The target is bacterial 5-hydroxyisourate hydrolase: MSKSPLTTHILDLGSGRPAADVCIVLERQSESGWEQIASAKTNQDGRVTDGFAGTFSAGVYRLTFDTEGYFRAQGKECFYPSVSISFRIDDPAAHYHVPLLLNQWGYSTYRGS

The starting antibody Fv, with VH and VL each numbered sequentially, is: VH: QVQLQESGPGLVKPSETLSLTCTVSGFSVKNYMVHWVRQAPGKGLEWLGVILDEEESLYNTPFTSRLTISVDTSKNQFSLKLSSVTAADTAVYYCARIHDDGFEHWGQGTLVTVSS VL: EIVLTQSPDFQSVTPKEKVTITCRASQSVRNGLHWYQQKPDQSPKLLIKHANKLESGIPSRFSGSGSGTDFTLTINSLEAEDAATYYCQQSVVVHYTFGQGTKLEIK

Folding the sequences together gives this model.
């Protein structure tokens, strides 16, 4: 099977495990703001592998992670109600991996492989 | 029951590569991240990095050019390689696992001496 | 990077005394501060998580307090077996850091 052009991986640094069942919304920037183009949940490995399938055009995109919902399901509070990461797609034929390293008080992201 | 055990050569010559293995039992390496921490003789604990998955690791800043941390899921093992070692890299090396924000599980540690 | 500074570096102590060790963070770590005990030639042992949560199997003479930047580990009625080096550690900011350690020796 061909891979999705956009994938993500969420790792919970506090638990030491992948973050499963995190709701994620993908949006594309338009002249009127942000247009939702997909949504997905992370699997048991903390990944979205095929939930952002389809053809992307060059442009600015945003992933929004429901981090508060994720931590509250574990009886934990999170400083971040959500985490939104904007990134640019210049080459629509390329693969993009946008991971999230997360705990209750901080996060990091980078362009992965 | 969760167990971690470090192994590797006790003596490494300067300028060579230090290579260590952490063998684990009681959990799957696919489901948990493992950290490496070291302690120079008479000194405190220094966090080195964490294996995120088979493709990604995160390293403490001083080590980004010399340190490689990886996992072999088929062997249920983690590894550490530190290149271009000097006497300053003499330390006890630990692998450790977090549970609920704390390092609850540690290996027994392995001393590596860098000496001619 | 968050620097954790412990005080004192070393303390000679008498059994049954109350001992206090402090840890100061260079910026707020909220309650993400943990305490470890390390005896000679042993791995560190987790005592307290989240500033004040005593780990299972740790004697009740150990307690922790504080939040934000100033934290305290207290040993009420010290026992000889508590001679060890104690470390604080923060888990809020990746690139985890440890305090420099506090060594307790029995007089």
């Amino acid at each position: 099977m061909s891979k999705s052009p956009l994938t993500t991986h969420i790792l919970d640094l506090g638990s030491g495990r992948p973050a499963a069942d995190v709701c994620i919304v993908l949006e594309r920037q338009s002249e009127s703001g942000w247009e939702q183009i997909a949504s997905a949940k992370t699997n048991q490995d903390g990944r979205v592998t095929d939930g952002f399938a389809g053809t992307f055009s060059a442009g600015v995109y945003r992933l929004t992670f429901d981090t508060e919902g994720y931590f509250r399901a574990q009886g934990k509070e999170c400083f971040y109600p959500s985490v939104s990461i904007s990134f640019r797609i210049d080459d629509p034929a390329a693969h993009y991996h946008v991971p999230l390293l997360l705990n209750q008080w901080g996060y990091s992201t980078y362009r992965g492989s | 029951q969760v167990q971690l055990q470090e192994s590797g050569p006790g003596l490494v010559k300067p300028s060579e590569t230090l290579s260590l293995t952490c063998t684990v039992s009681g959990f799957s390496v696919k489901n948990y991240m493992v950290h490496w921490v070291r302690q120079a003789p008479g000194k405190g604990l220094e966090w080195l990095g964490v294996i995120l998955d088979e493709e990604e690791s995160l390293y403490n800043t001083p080590f980004t050019s010399r340190l490689t941390i990886s996992v072999d899921t088929s062997k249920n093992q983690f590894s550490l390689k530190l290149s271009s070692v000097t006497a300053a890299d003499t330390a006890v090396y630990y692998c450790a696992r977090i549970h609920d924000d704390g390092f609850e599980h540690w290996g027994q540690g392995t001393l590596v001496t860098v000496s001619s | 990077e968050i620097v954790l500074t412990q005080s004192p570096d070393f303390q000679s102590v008498t059994p049954k005394e109350k001992v206090t060790i402090t840890c100061r963070a260079s910026q707020s770590v909220r309650n993400g501060l943990h305490w470890y005990q390390q005896k000679p030639d042993q791995s560190p042992k987790l005592l307290i998580k989240h500033a004040n949560k005593l780990e299972s199997g740790i004697p009740s003479r150990f307690s922790g307090s504080g939040s934000g930047t100033d934290f305290t580990l207290t040993i009420n009625s010290l026992e000889a077996e508590d001679a060890a080096t104690y470390y604080c550690q923060q888990s809020v900011v990746v690139h985890y850091t440890f305090g420099q350690g506090t060594k307790l020796e029995i007089k």

All structures and outcomes here are predicted by computation, and none has been measured.

If the binder takes aspartate in place of VH Asn31, its complex with the target is predicted to form about as readily. The asparagine only grazes the target's Gly16, Arg17 and Pro18. Aspartate adds a backbone hydrogen bond to Arg17 without evident benefit, and the mutation is not kept.

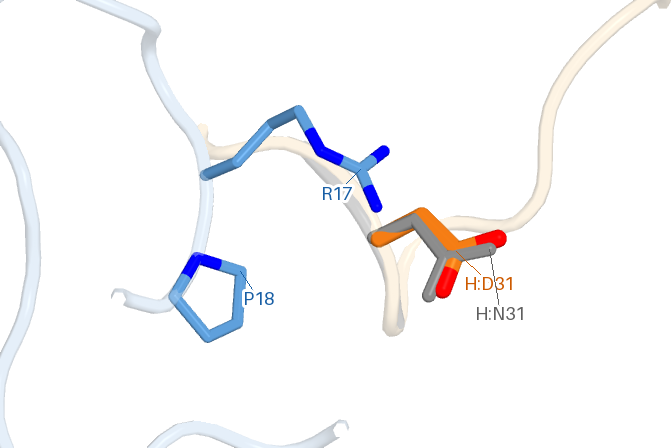
Aspartate (orange) in place of VH Asn31 (gray), with target Arg17 and Pro18 (blue). Only one of the repeated predictions is pictured each time, with dashes for its possible hydrogen bonds; the text follows the consensus of the predictions, so the two can differ.

Putting glutamine in place of VH Asn31 and threonine in place of VH Asp101 seems to hurt predicted binding. Glutamine stays as peripheral as asparagine. Threonine preserves the backbone hydrogen bond to target Gly14 and the contact with target Trp105, and presses closer to Gly14. The lost charge may matter, but either mutation could be responsible, and both are dropped.

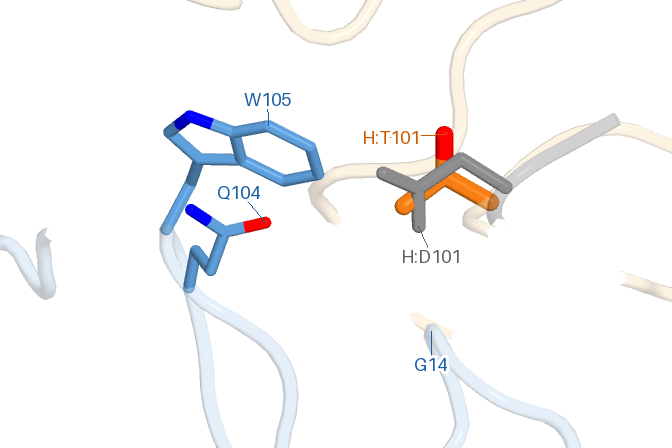
Threonine in place of VH Asp101, with target Gly14, Gln104 and Trp105.

With arginine in place of VH Glu56, the binder is predicted to bind far more loosely. Glutamate rests against the target's Tyr110, while arginine also hydrogen-bonds to it and reaches target Pro99. These added contacts do not explain the loss, though the charge reversal might. Glutamate stays.

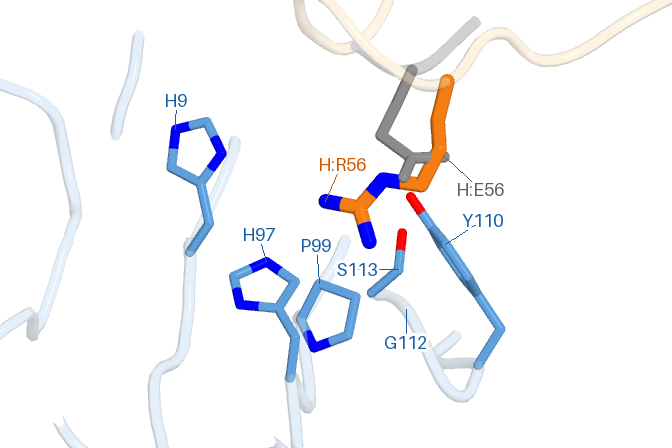
Arginine in place of VH Glu56, with target His9, His97, Pro99, Tyr110, Gly112 and Ser113.

If a candidate carries asparagine in place of VH Asp53 and methionine in place of VL Ser91, the complex is expected to form less readily. Neutral asparagine gives up a salt bridge to target Arg47 and a hydrogen bond to target His9, while methionine loses a backbone hydrogen bond to target Asn103. Elsewhere, VH Glu56 gains a hydrogen bond to target Tyr110, and target Lys76 switches its salt bridge from VH Asp100 to VH Asp101. Either mutation could account for the decline, and neither is kept.

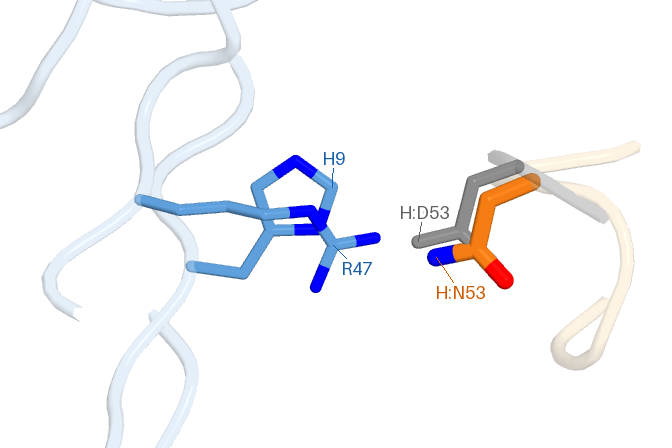
Asparagine in place of VH Asp53, with target His9 and Arg47.

Introducing asparagine in place of VH Met33 and tyrosine in place of VH Asp101 seems to hurt predicted binding greatly. Methionine lies against the target's Leu11, Leu13, Gly16 and Arg17, a partly hydrophobic surface that may suit asparagine poorly. This candidate cannot be placed reliably on the target, so its contacts are unknown, and it is set aside.

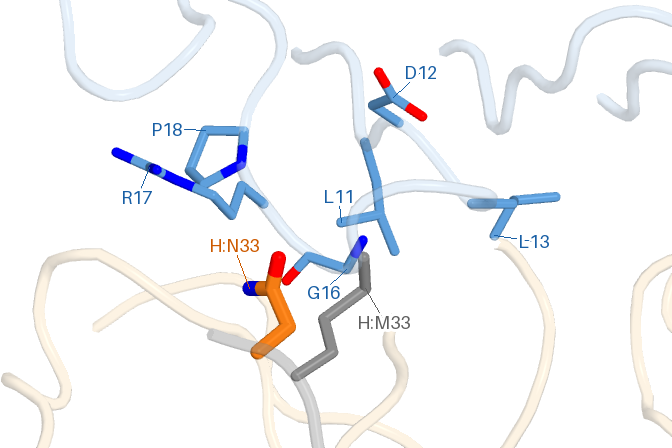
Asparagine in place of VH Met33, with target Leu11, Leu13, Gly16 and Arg17.

Given phenylalanine in place of VH Met33, the binder is expected to bind about as before. The ring covers the same surface and reaches target Pro18, and the backbone hydrogen bond to target Gly16 survives. VH Glu56 gains a hydrogen bond to target His97, while VH Leu52 loses its packing against target Leu101. Another large hydrophobic residue appears acceptable here, but the starting design remains the best design so far.

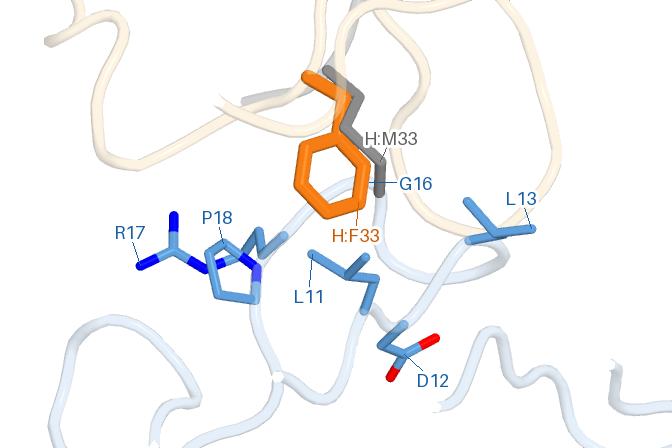
Phenylalanine in place of VH Met33, with target Leu11, Leu13, Gly16, Arg17 and Pro18.

If the binder takes isoleucine in place of both VL Gly32 and VL Val92, the complex is predicted to form more readily. Glycine, lacking a side chain, hardly reaches the target's Trp105, whereas isoleucine packs against it. VL Ile92 retains valine's contact with that tryptophan and its backbone hydrogen bond to target Asn103, and VH Glu56 gains a hydrogen bond to the backbone of target Ser113. Fuller burial of the indole ring is a plausible cause, though neither mutation can be credited alone. Both are carried forward.

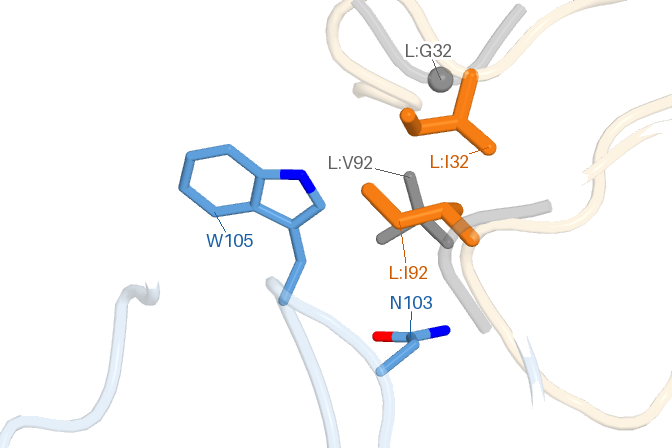
Isoleucine in place of VL Gly32 and VL Val92, with target Asn103 and Trp105.

Glutamine in place of VL Val93 seems to do little to predicted binding. Neither residue makes a lasting contact with the target, which probably explains the tolerance. The best design so far keeps its valine.

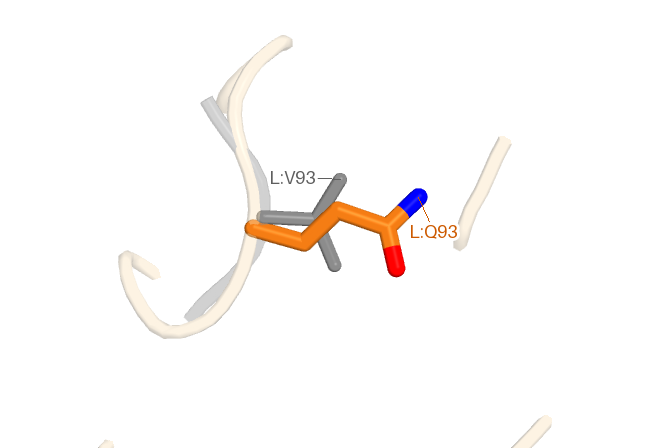
Glutamine in place of VL Val93, with no target residue near enough to draw.

After receiving leucine in place of VH Ile98 and threonine in place of VH Asp101, the binder is predicted to bind much more loosely. Leucine, like isoleucine, only skims the target from Leu13 to Gly16. Threonine keeps the backbone hydrogen bond to target Gly14 and adds packing there, but neighbouring VH Asp100 loses its salt bridge to target Lys76. That loss may outweigh a new bridge between VH Glu55 and target Lys3. The pair is discarded.

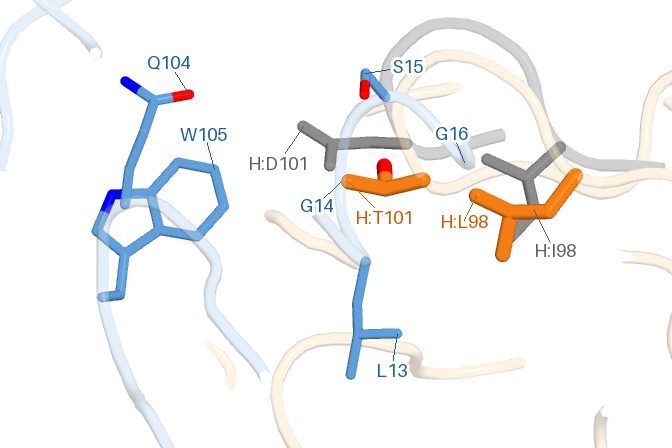
Leucine in place of VH Ile98 and threonine in place of VH Asp101, with target Leu13 through Gly16, Gln104 and Trp105.

If a candidate has isoleucine in place of VH Leu58 and leucine in place of VL Arg30, the complex is expected to form less readily. Isoleucine sits more snugly against target Leu101, and leucine meets target Trp105 as arginine does. The contacts leave the decline unexplained, and neither mutation is adopted.

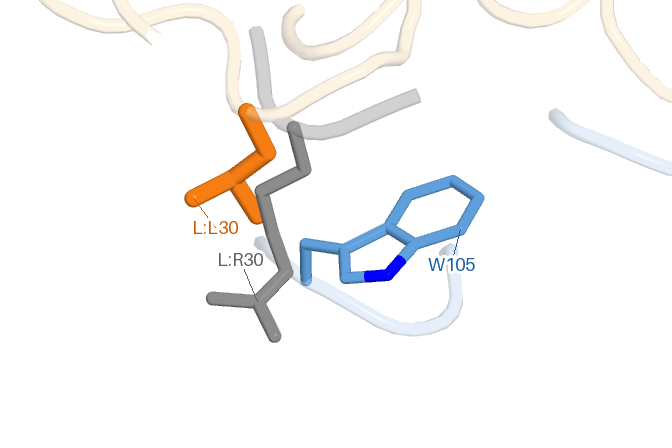
Leucine in place of VL Arg30, with target Trp105.

Threonine in place of VL Ile92 seems to hurt modelled binding. Isoleucine packs against the target's Trp105 and makes a backbone hydrogen bond to its Asn103, while the smaller, more polar threonine merely brushes both. This single mutation suggests that hydrophobic bulk against the tryptophan also helps position the backbone. Isoleucine stays.

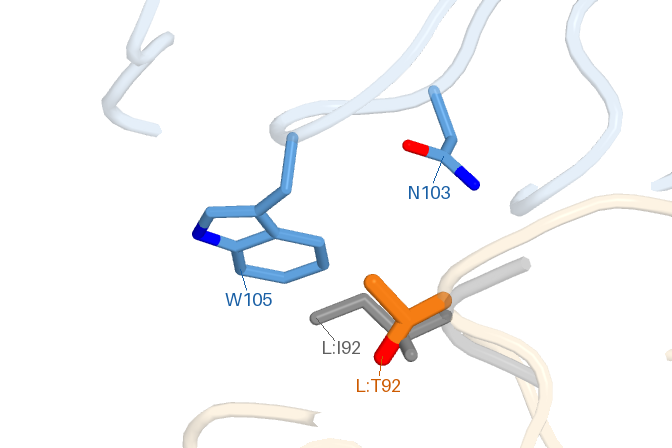
Threonine in place of VL Ile92, with target Asn103 and Trp105.

With lysine in place of VH Asp101 and tryptophan in place of VL Arg30, the binder is expected to bind far more weakly. The original residues engage target Gly14 and Trp105 respectively, but no dependable arrangement emerges for the new complex. Reversed charge or added bulk could be the cause, and both mutations are dropped.

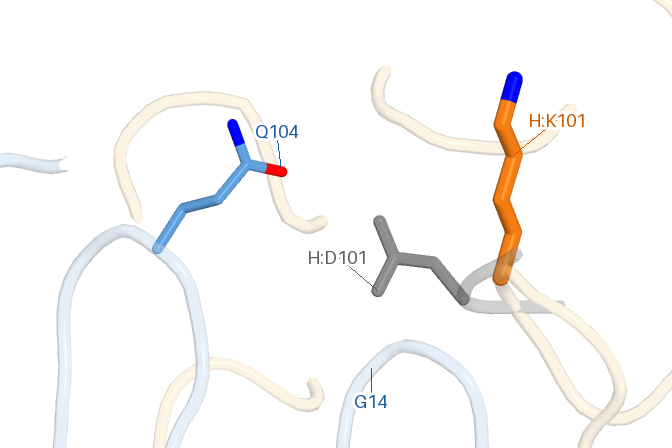
Lysine in place of VH Asp101, with target Gly14 and Gln104.

If the binder takes methionine in place of VH Ile98 and glutamate in place of VH Asp101, the complex is predicted to form much less readily. Methionine touches the target as lightly as isoleucine does, and glutamate keeps both the charge and the backbone hydrogen bond to target Gly14 while packing closer to it. Nothing in these contacts accounts for so large a loss. The best design so far stands.

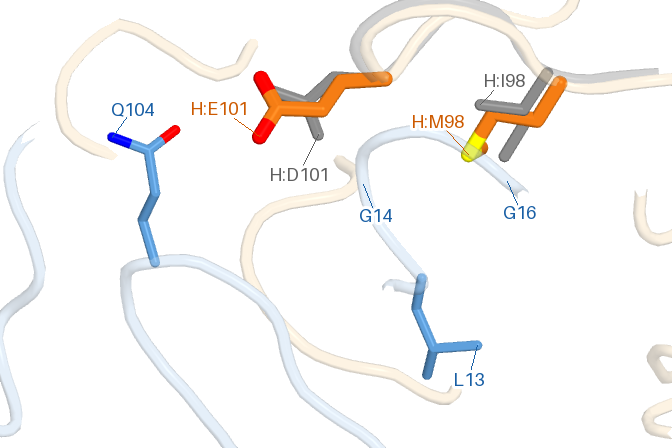
Methionine in place of VH Ile98 and glutamate in place of VH Asp101, with target Leu13, Gly14, Gly16 and Gln104.

Putting aspartate in place of VH Glu55 and tyrosine in place of VH Asp100 seems to hurt predicted binding. The shorter aspartate loses a faint contact with target Ser113. Tyrosine retains a backbone hydrogen bond to target Gly14, but only leans on target Lys76, where VH Asp100 forms a salt bridge. The missing charge pair is a plausible cause, though it is not isolated here. Neither mutation is kept.

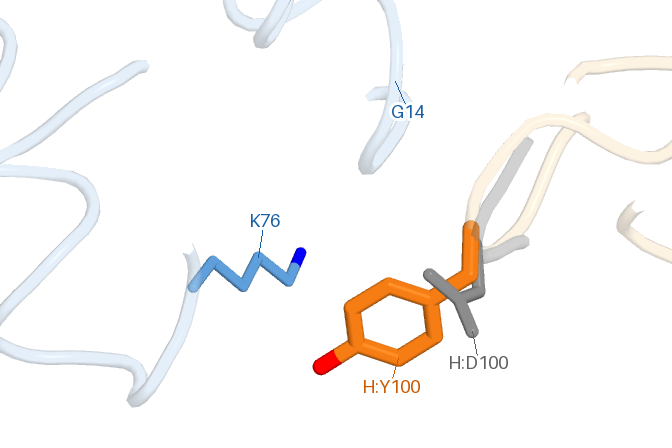
Tyrosine in place of VH Asp100, with target Gly14 and Lys76.

After receiving leucine in place of VL Val94, the binder is predicted to bind more tightly. Both residues pack against the target's Leu13, so the gain probably comes from the longer leucine filling an existing hydrophobic contact more completely. This mutation is kept.

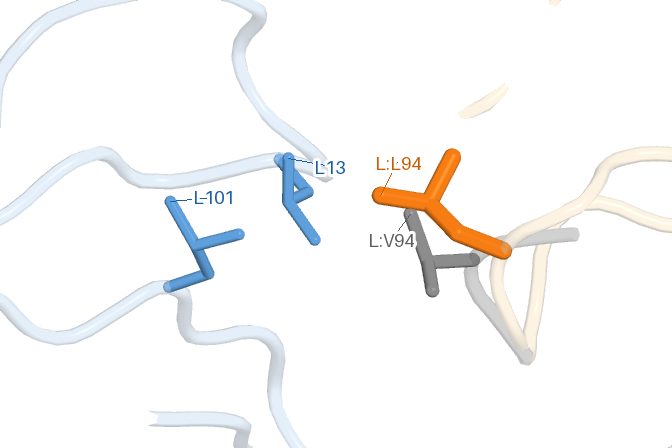
Leucine in place of VL Val94, with target Leu13 and Leu101.

The best design overall, predicted to bind far better than the start and with a confidently modelled interface, carries VL Ile32, Ile92 and Leu94: VH: QVQLQESGPGLVKPSETLSLTCTVSGFSVKNYMVHWVRQAPGKGLEWLGVILDEEESLYNTPFTSRLTISVDTSKNQFSLKLSSVTAADTAVYYCARIHDDGFEHWGQGTLVTVSS VL: EIVLTQSPDFQSVTPKEKVTITCRASQSVRNILHWYQQKPDQSPKLLIKHANKLESGIPSRFSGSGSGTDFTLTINSLEAEDAATYYCQQSIVLHYTFGQGTKLEIK

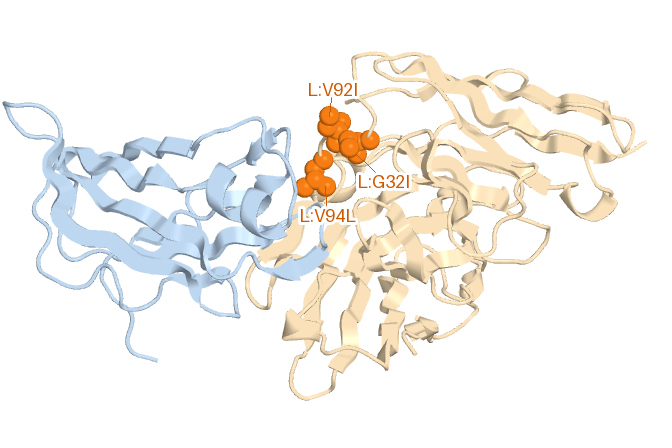
The whole final complex, with the target pale blue, the binder pale orange and the side chains that differ from the start as orange spheres.

Against this target, the predictions favor ample aliphatic side chains on VL: isoleucines at 32 and 92, which join VL Arg30 around target Trp105, and leucine at 94 against target Leu13. On VH, they favor methionine or phenylalanine at 33 over target Leu11 and Leu13, while VH Leu52 and Leu58 cover target Leu101.

The favored polar contacts come from VH Asp53, facing target His9 and Arg47, and VH Asp100, facing target Lys76. VH Tyr32 engages target Arg17, and backbone hydrogen bonds hold the target's Gly14, Gly16 and Asn103.

The predictions argue directly against arginine at VH 56 and threonine at VL 92. They also favor leaving VH Asp53, Ile98, Asp100 and Asp101 and VL Arg30 and Ser91 alone, although that evidence comes entirely from paired mutations. Overall, they favor filling out the hydrophobic contacts on VL while preserving the acidic residues and backbone hydrogen bonds already at the interface.